Interviewer: The target is a flavin reductase like domain-containing protein from Streptomyces.

Target sequence: MTTVDSDPRHPRYPGYPGYPGYVDASEYRTLMGGFPTGVVVVTTTGDDGTPYGLTCSSLSSVTVRPPTLQVSLMSTSKVLAAILGNQRFAVNLLHARAREAASVFASPVDRFARVPWRPTPRLGLPWLHRDAFAVAECRLARTLEIGDHTMLFGEVTAVDHADDVPLLYGRRQYSVWPGD

Starting minibinder: DEDEELVEEFEELLEELDEIEKEIEESDSGNKKELYEEFDDVADEASFVLEELGDKKALEEFKWYYIIGI

Modelled complex:
């Protein structure tokens, strides 16, 4: 839009002959499906105390100065709406035995009725304490909307970490860290 | 039989997801929020159909392909 419109290498009109297109969505999904990740559940509360959460694979570290991570959520997500309202969220890093929790938080079901949880110590956010080997409590620093997703940048204000084996997903299957 | 009807319903929902994605690529930014919501609704419906079929592997692959892994 604004930056593309001003870039002399990118014509400003979709449909202009020679305008660089995008890869097909299916090819992009196939590309990213080949990249193995850990599995997280991003959680928050609404103003009325209602817990919200969804399964996500987009976690990455941004910087340690200050400690900052990012996750990307669909812009229509009720979890995102709740985070924008209260400016805080938790990232629950799932351990190898948490496949059910990962599935539940990607399903249109009563998620917090099916998975045990309790509030985090500092911000009171939903902590999947039986399924997560680690949790980070974050204050929302900024957002960036891209297409149908919104990137959330969270400054990490507290962590809890146990020694456990992480849950992995890649190659169209859940997996665990080999060995140990 | 009921499983065959559910499979046909699932396949129709997949086609609908593909059509919505094409509409998103072709539309201007003013329309896209409504299309994003429609995509989410259809994806949830497809998940319900796979859950009713009892095919856990297909359900997890669908969730990762269309919901989690993006």
């Amino acid at each position: 839009m604004t930056t593309v419109d001003s870039d002399p290498r990118h014509p400003r009109y979709p449909g202009y002959p020679g305008y660089p297109g995008y890869v097909d969505a299916s090819e992009y999904r196939t590309l990213m499906g080949g990249f193995p990740t850990g599995v997280v559940v991003v959680t928050t509360t609404g103003d009325d105390g209602t817990p919200y959460g969804l399964t996500c694979s987009s976690l990455s570290s941004v910087t340690v100065r200050p400690p900052t991570l990012q996750v990307s959520l669909m812009s229509t997500s009720k979890v995102l709406a709740a985070i924008l309202g209260n400016q805080r969220f938790a990232v629950n890093l799932l351990h190898a035995r948490a496949r059910e929790a990962a599935s539940v938080f990607a399903s249109p079901v009563d998620r917090f009725a099916r998975v045990p949880w309790r509030p985090t110590p500092r911000l009171g956010l939903p902590w999947l304490h039986r399924d997560a080997f680690a949790v980070a409590e974050c204050r929302l620093a900024r957002t960036l909307e891209i297409g149908d997703h919104t990137m959330l940048f969270g400054e990490v204000t507290a962590v809890d970490h146990a020694d456990d084996v992480p849950l992995l997903y890649g190659r169209r299957q859940y997996s665990v860290w080999p060995g140990d | 039989d009921e499983d065959e009807e559910l499979v046909e319903e699932f396949e129709e929902l997949l086609e609908e997801l593909d059509e919505i994605e094409k509409e998103i690529e072709e539309s201007d930014s003013g329309n896209k929020k409504e299309l994003y919501e429609e995509f989410d609704d259809v994806a949830d419906e497809a998940s319900f159909v796979l859950e009713e079929l009892g095919d856990k592997k297909a359900l997890e692959e669908f969730k990762w392909y269309y919901i989690i892994g993006i």

Designer: Every structure and change in binding described here is predicted, not measured.

Interviewer: Would the binder substitutions Glu11 to Asn and Glu51 to Ile leave binding unaffected?

Designer: No, predicted binding drops, and the complex becomes uncertain. Glu11, in the binder's first helix, has no lasting contact with the target, and Glu51, in the second, only grazes the target's Arg114. Those contacts don't explain the loss.

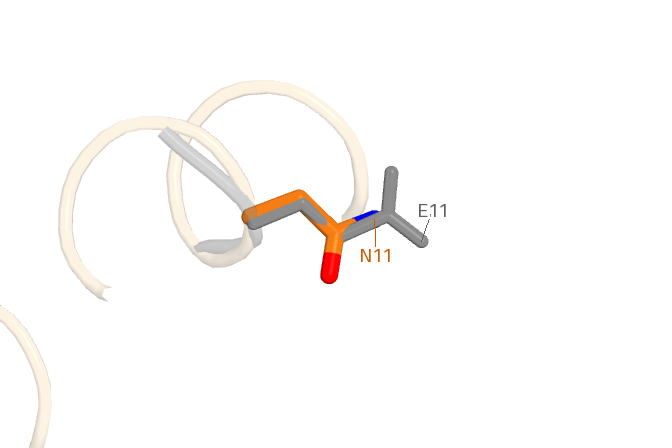
Glu11 to Asn on the earlier pose, with the old side chain gray and the new orange; target residues, blue in close-ups, are too distant to appear. In every panel, a dashed line is a polar contact in that particular model; only those that persist from model to model count as bonds in the text.

Interviewer: With Glu60 to Ile and Ile68 to His, is the variant better, worse or the same?

Designer: Far worse in the prediction, with no reliable pose. Both sit in the binder's third helix. Glu60 hydrogen-bonds to the target's Ser103 and Tyr174, which isoleucine's side chain cannot do. Ile68 nestles against the target's Thr55, Cys56 and Ala106, where a polar ring may fit poorly. Either substitution could be responsible.

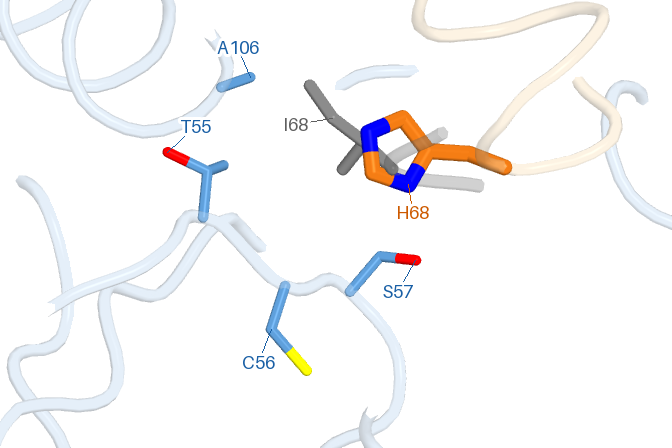
Ile68 to His on the earlier pose, with target Thr55, Cys56, Ser57 and Ala106.

Interviewer: Is a variant with Phe39 to Leu and Glu60 to Met expected to keep, gain or lose binding?

Designer: It is expected to lose a great deal, and cannot be placed confidently. Phe39, in the second helix, only brushes the target's Arg29. Methionine would give up Glu60's hydrogen bonds, a possible cause, though leucine may contribute.

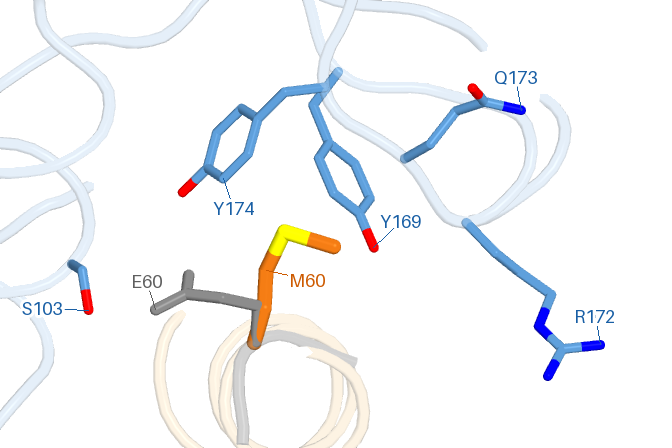
Glu60 to Met on the earlier pose, with target Ser103, Tyr169, Arg172, Gln173 and Tyr174.

Interviewer: In what direction, if any, would Glu37 to Gln and Phe39 to Arg move binding?

Designer: Upward, by prediction, and this becomes the incumbent, the design to beat. Arg39 forms a salt bridge with Asp148 in a target loop, plausibly putting an underused position to work. Gln37 only skims the target's Thr76, where glutamate packed. The pose also shifts and the binder's Tyr66 loses its packing on target Arg29, so the bridge may not be the whole explanation.

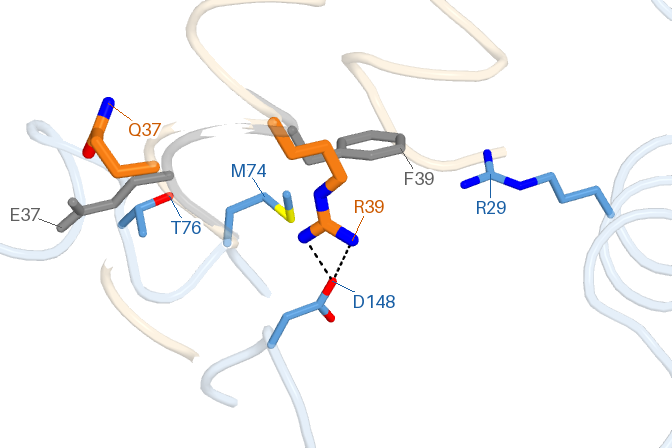
Phe39 to Arg and Glu37 to Gln, with target Arg29, Met74, Thr76 and Asp148.

Interviewer: Do Arg39 to Lys and Ile67 to Met make a stronger or weaker binder than the incumbent?

Designer: A weaker one, as modelled, with an uncertain pose. Lysine keeps the charge, but is shorter and may bridge to the target's Asp148 less well. Ile67, in the third helix, rests against target Ala106, so replacing it could also matter.

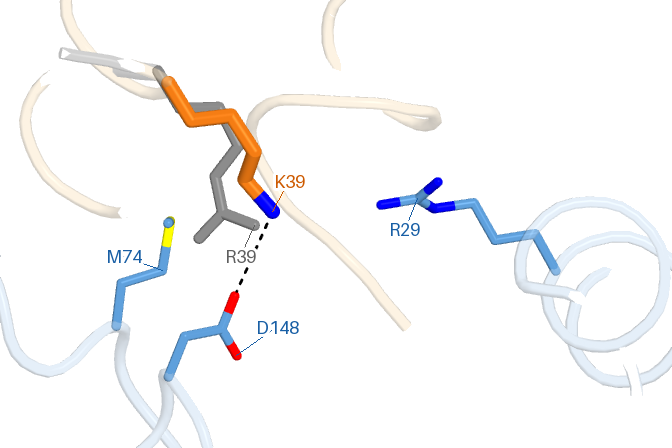
Arg39 to Lys, with target Arg29, Met74 and Asp148.

Interviewer: Categorise Phe48 to Gln with Glu60 to Asn: affinity-enhancing, affinity-reducing or affinity-neutral.

Designer: Predicted to be about neutral, so the incumbent stays. Gln48, in the second helix, packs on the target's Pro108 as phenylalanine does. Asn60 still lies against target Tyr174 but loses the hydrogen bonds to it and Ser103. Apparently neither the ring at 48 nor those bonds are essential.

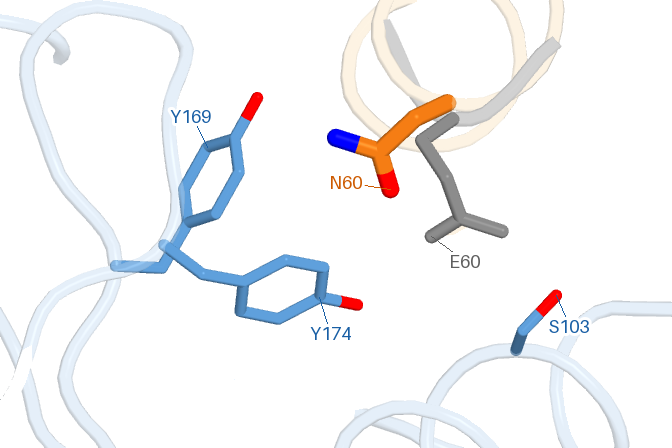
Glu60 to Asn, with target Ser103, Tyr169 and Tyr174.

Interviewer: Is it true that Arg39 to Lys and Tyr66 to Leu would leave binding unchanged?

Designer: No, computed binding falls sharply, and no dependable pose emerges. The binder's Tyr66 has only a glancing contact with target Arg29, whereas Arg39 holds the bridge to Asp148. Two losses with lysine suggest that charge alone is insufficient, although neither trial isolates it.

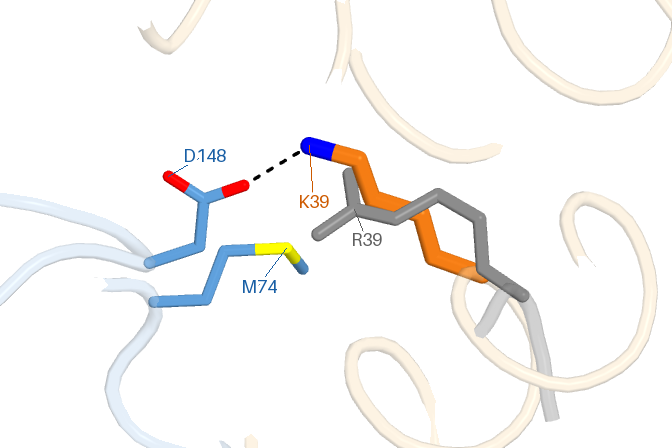
Arg39 to Lys, with target Met74 and Asp148.

Interviewer: How do Tyr65 to Ala and Ile70 to Val compare with the incumbent: better, worse or the same?

Designer: About the same in the prediction, so neither is kept. Ala65, in the third helix, gives up the ring's packing on target Arg29 but retains the backbone hydrogen bond. The pose shifts, and the binder's Tyr66 packs there instead. At the binder's tip, where Ile70 has no persistent contact, valine meets the target's Met74 and hydrogen-bonds to His149 through its backbone. Gains and losses may cancel.

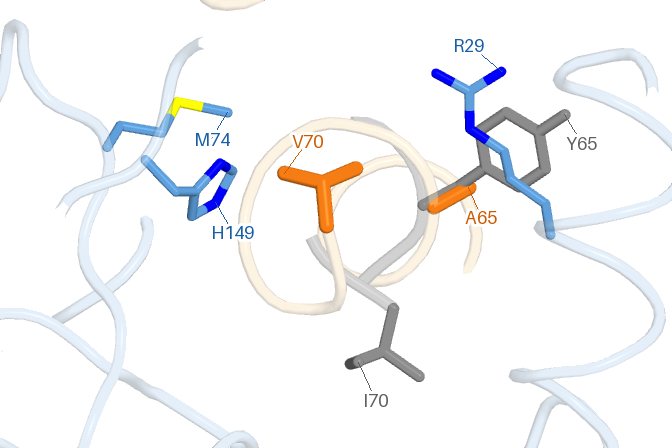
Ile70 to Val and Tyr65 to Ala, with the old binder laid onto the new pose beside target Arg29, Met74 and His149.

Interviewer: Would Ile68 to Tyr with Ile70 to Tyr keep, gain or lose binding?

Designer: It is likely to lose heavily, and the model finds no convincing pose. Ile70 has no settled contact to lose, but Ile68 fits against the target's Thr55, Cys56 and Ala106. A large ring may crowd that spot, though the substitution at 70 could share the blame.

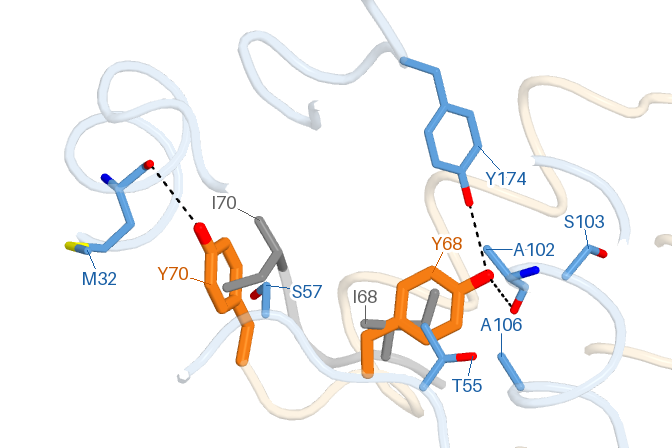
Ile68 to Tyr and Ile70 to Tyr, with target residues including Met32, Thr55, Ser57 and Ala106.

Interviewer: Which way, if any, would Glu60 to Leu and Trp64 to Tyr move binding?

Designer: Downward, by prediction, with the pose in doubt. Trp64, in the third helix, packs against the target's Val39, Ser57, Tyr169 and Tyr174, and hydrogen-bonds to Tyr174. Tyrosine's smaller ring may not span that surface. Leucine is also suspect: each hydrophobic replacement of Glu60 accompanies a loss, while polar asparagine is tolerated.

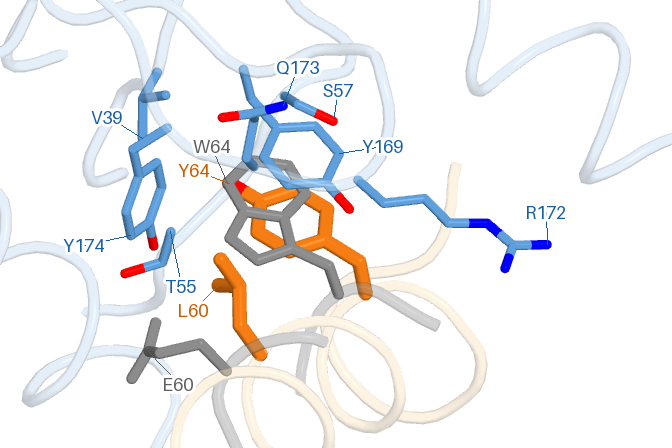
Trp64 to Tyr and Glu60 to Leu, with target residues including Val39, Ser57, Tyr169 and Tyr174.

Interviewer: Is the variant with Phe48 to Leu and Lys63 to Gln stronger or weaker than the incumbent?

Designer: It is predicted to be much stronger, and becomes the incumbent. Leu48 preserves the packing on target Pro108. Gln63, in the third helix, keeps lysine's hydrogen bonds to the target's Ser103 and Ser107 and its contact with Ala106, and adds packing on Ser103. Meanwhile the binder's Glu60 trades its hydrogen bonds for a salt bridge with target Arg99. A neutral amide may suit these uncharged serines better than lysine, but the two substitutions cannot be credited separately.

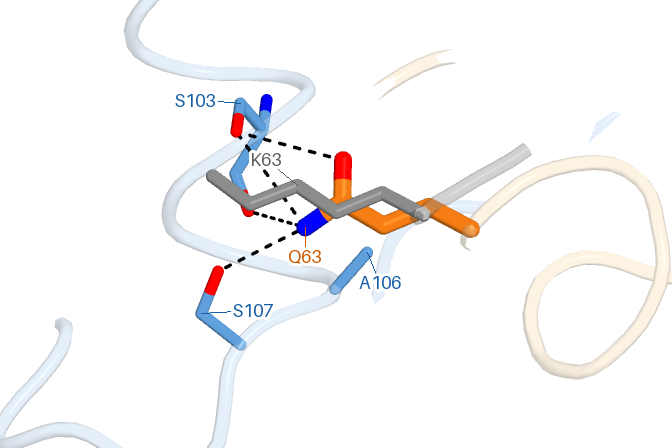
Lys63 to Gln, with target Ser103, Ala106 and Ser107.

Interviewer: Categorise Val7 to Ile with Ile68 to Met: enhancing, reducing or neutral?

Designer: Affinity-reducing in the model. Binder position 7, in the first helix, makes no lasting target contact with either residue. Met68 keeps the packing on target Thr55 but loses Cys56 and Ala106, suggesting that isoleucine's compact, branched shape fits better than a flexible chain.

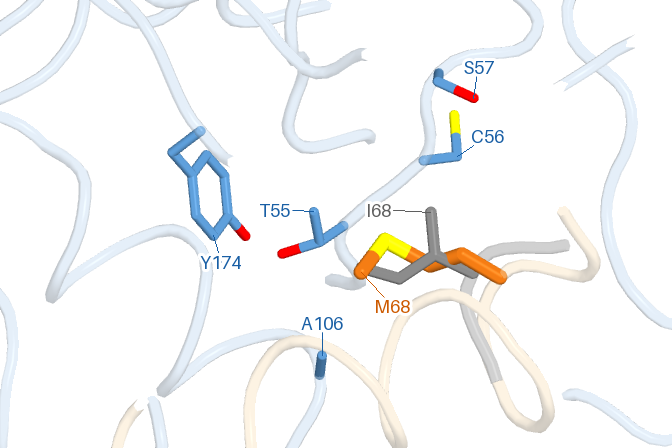
Ile68 to Met, with target Thr55, Cys56, Ser57, Ala106 and Tyr174.

Interviewer: Would Asp3 to Phe and Glu61 to Gln leave binding unaffected?

Designer: Yes, predicted binding is essentially unaffected, and the incumbent stays. Binder position 3 has no stable target contact before or after. Glu61, in the third helix, lightly touches the target's Tyr169 and Arg172, while glutamine hydrogen-bonds to the backbone of Arg172, with no evident benefit.

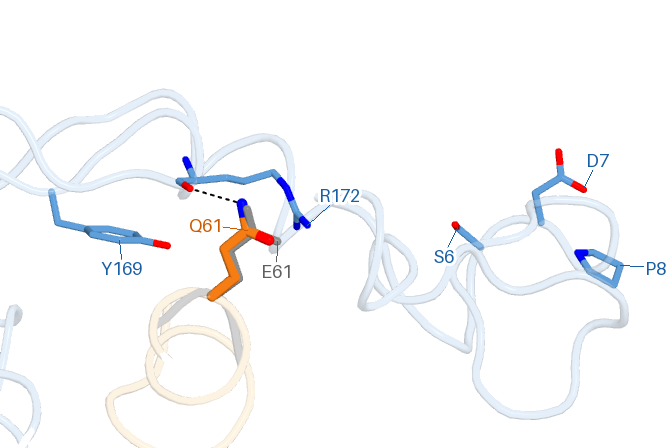
Glu61 to Gln, with target Ser6, Asp7, Pro8, Tyr169 and Arg172.

Interviewer: And Asp18 to Gln with Glu61 to Gln: better, worse or the same?

Designer: Much the same, as computed, so neither is adopted. Binder position 18, in the first helix, does not engage the target either way. Gln61 again bonds to the backbone of target Arg172, and the binder's Ile70 gains packing on target Arg29. Position 61 seems to accept an acid or an amide.

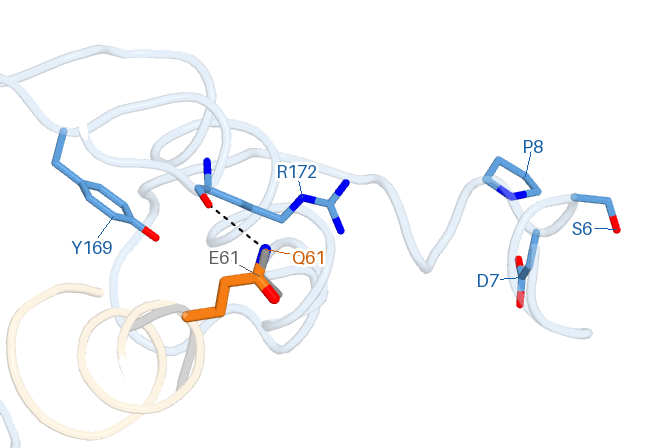
Glu61 to Gln, with target residues including Tyr169 and Arg172.

Interviewer: Are Lys33 to Ala and Lys57 to Ile expected to keep, gain or lose binding?

Designer: A large loss is expected, with no trustworthy pose. Lys33, in the second helix, only grazes the target's Thr76, and Lys57, in the third, its Arg172 and Gln173. Such light contacts don't account for the result.

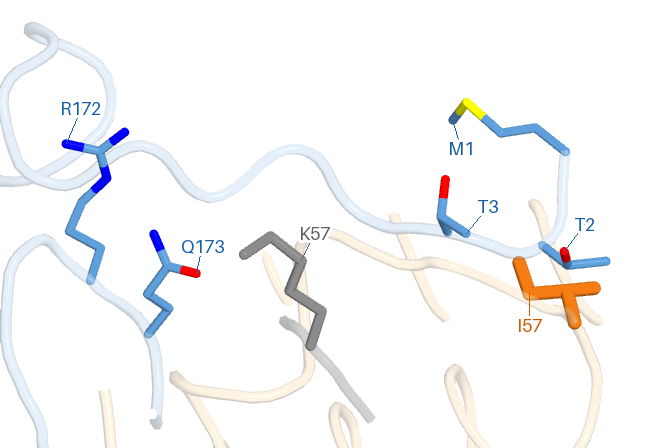
Lys57 to Ile on the earlier pose, with target Met1, Thr2, Thr3, Arg172 and Gln173.

Interviewer: In what direction would Glu51 to Ile and Tyr65 to Ala move binding, if at all?

Designer: Upward in the prediction, making this the incumbent. Ile51 brushes the target's Ser107 and Val109, where glutamate has no steady contact. Ala65 sheds the ring's packing on target Arg29 but keeps the backbone bond. The binder's Ser47 now packs on target Pro108, and its Ile70 on Met74, so a closer overall fit may explain the gain. Ile51 appears earlier in a losing pair and Ala65 in a neutral one, so context seems to matter.

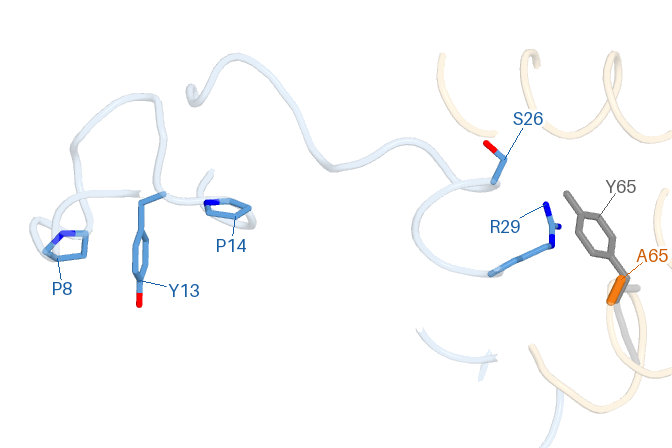
Tyr65 to Ala, with target Pro8, Tyr13, Pro14, Ser26 and Arg29.

Interviewer: Do Ile68 to Leu and Ile70 to Val give a stronger or weaker binder?

Designer: Weaker, as predicted. Leu68 keeps only target Thr55, losing Cys56 and Ala106 as methionine does. Val70 gives up the packing on target Met74 and the backbone bond to His149, leaving only faint contacts, and the binder's Gln63 loses a hydrogen bond to Ser103. Valine is tolerated in an earlier pair, so the suspicion falls more on leucine's shape.

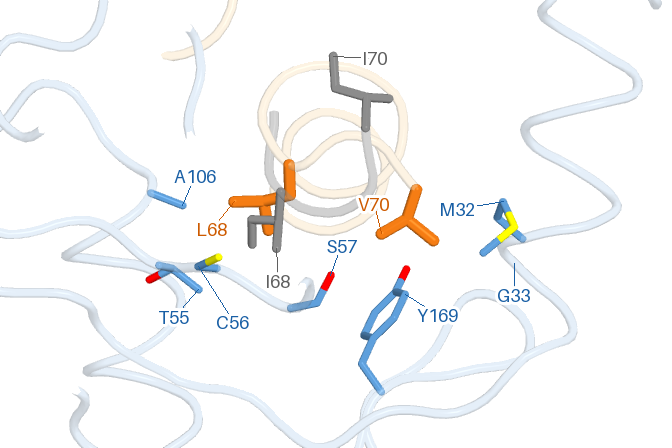
Ile68 to Leu and Ile70 to Val, with target residues including Met32, Thr55, Cys56 and Ala106.

Interviewer: Which design is best overall?

Designer: The incumbent, carrying Glu37 to Gln, Phe39 to Arg, Phe48 to Leu, Glu51 to Ile, Lys63 to Gln and Tyr65 to Ala. It is predicted to bind far better than the start, with a confidently modelled interface.

Final sequence: DEDEELVEEFEELLEELDEIEKEIEESDSGNKKELYQERDDVADEASLVLIELGDKKALEEFQWAYIIGI

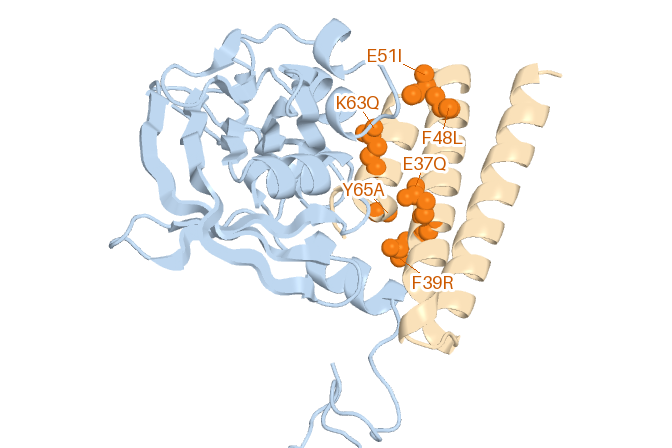
The final complex, with the target pale blue, the binder pale orange and side chains that differ from the start as orange spheres.

Interviewer: What does this target want from a binder?

Designer: The predictions favor an interface centered on the binder's third helix. Trp64 spreads a broad ring over the target's Val39, Ser57, Tyr169 and Tyr174. Ile68 fits against Thr55, Cys56 and Ala106, and Gln63 offers a neutral hydrogen-bonding group to Ser103 and Ser107. Binder position 65 can be small, since its backbone makes the bond to target Arg29, while Ile70 reaches Met74 and His149.

Around that core, they favor complementary charges: binder Arg39 with target Asp148, Glu60 with Arg99, and the untested Glu21 with Arg29 and Lys56 with Glu100. Binder Glu61 pairs with Arg172, though glutamine is tolerated there, and Leu48 supplies hydrophobic packing on target Pro108.

They disfavor histidine, tyrosine, methionine or leucine at binder position 68, hydrophobic residues at 60, lysine at 39, tyrosine at 64, and replacing Lys33 and Lys57 together with nonpolar residues. Since every trial pairs two substitutions, the patterns that recur are the safest guides.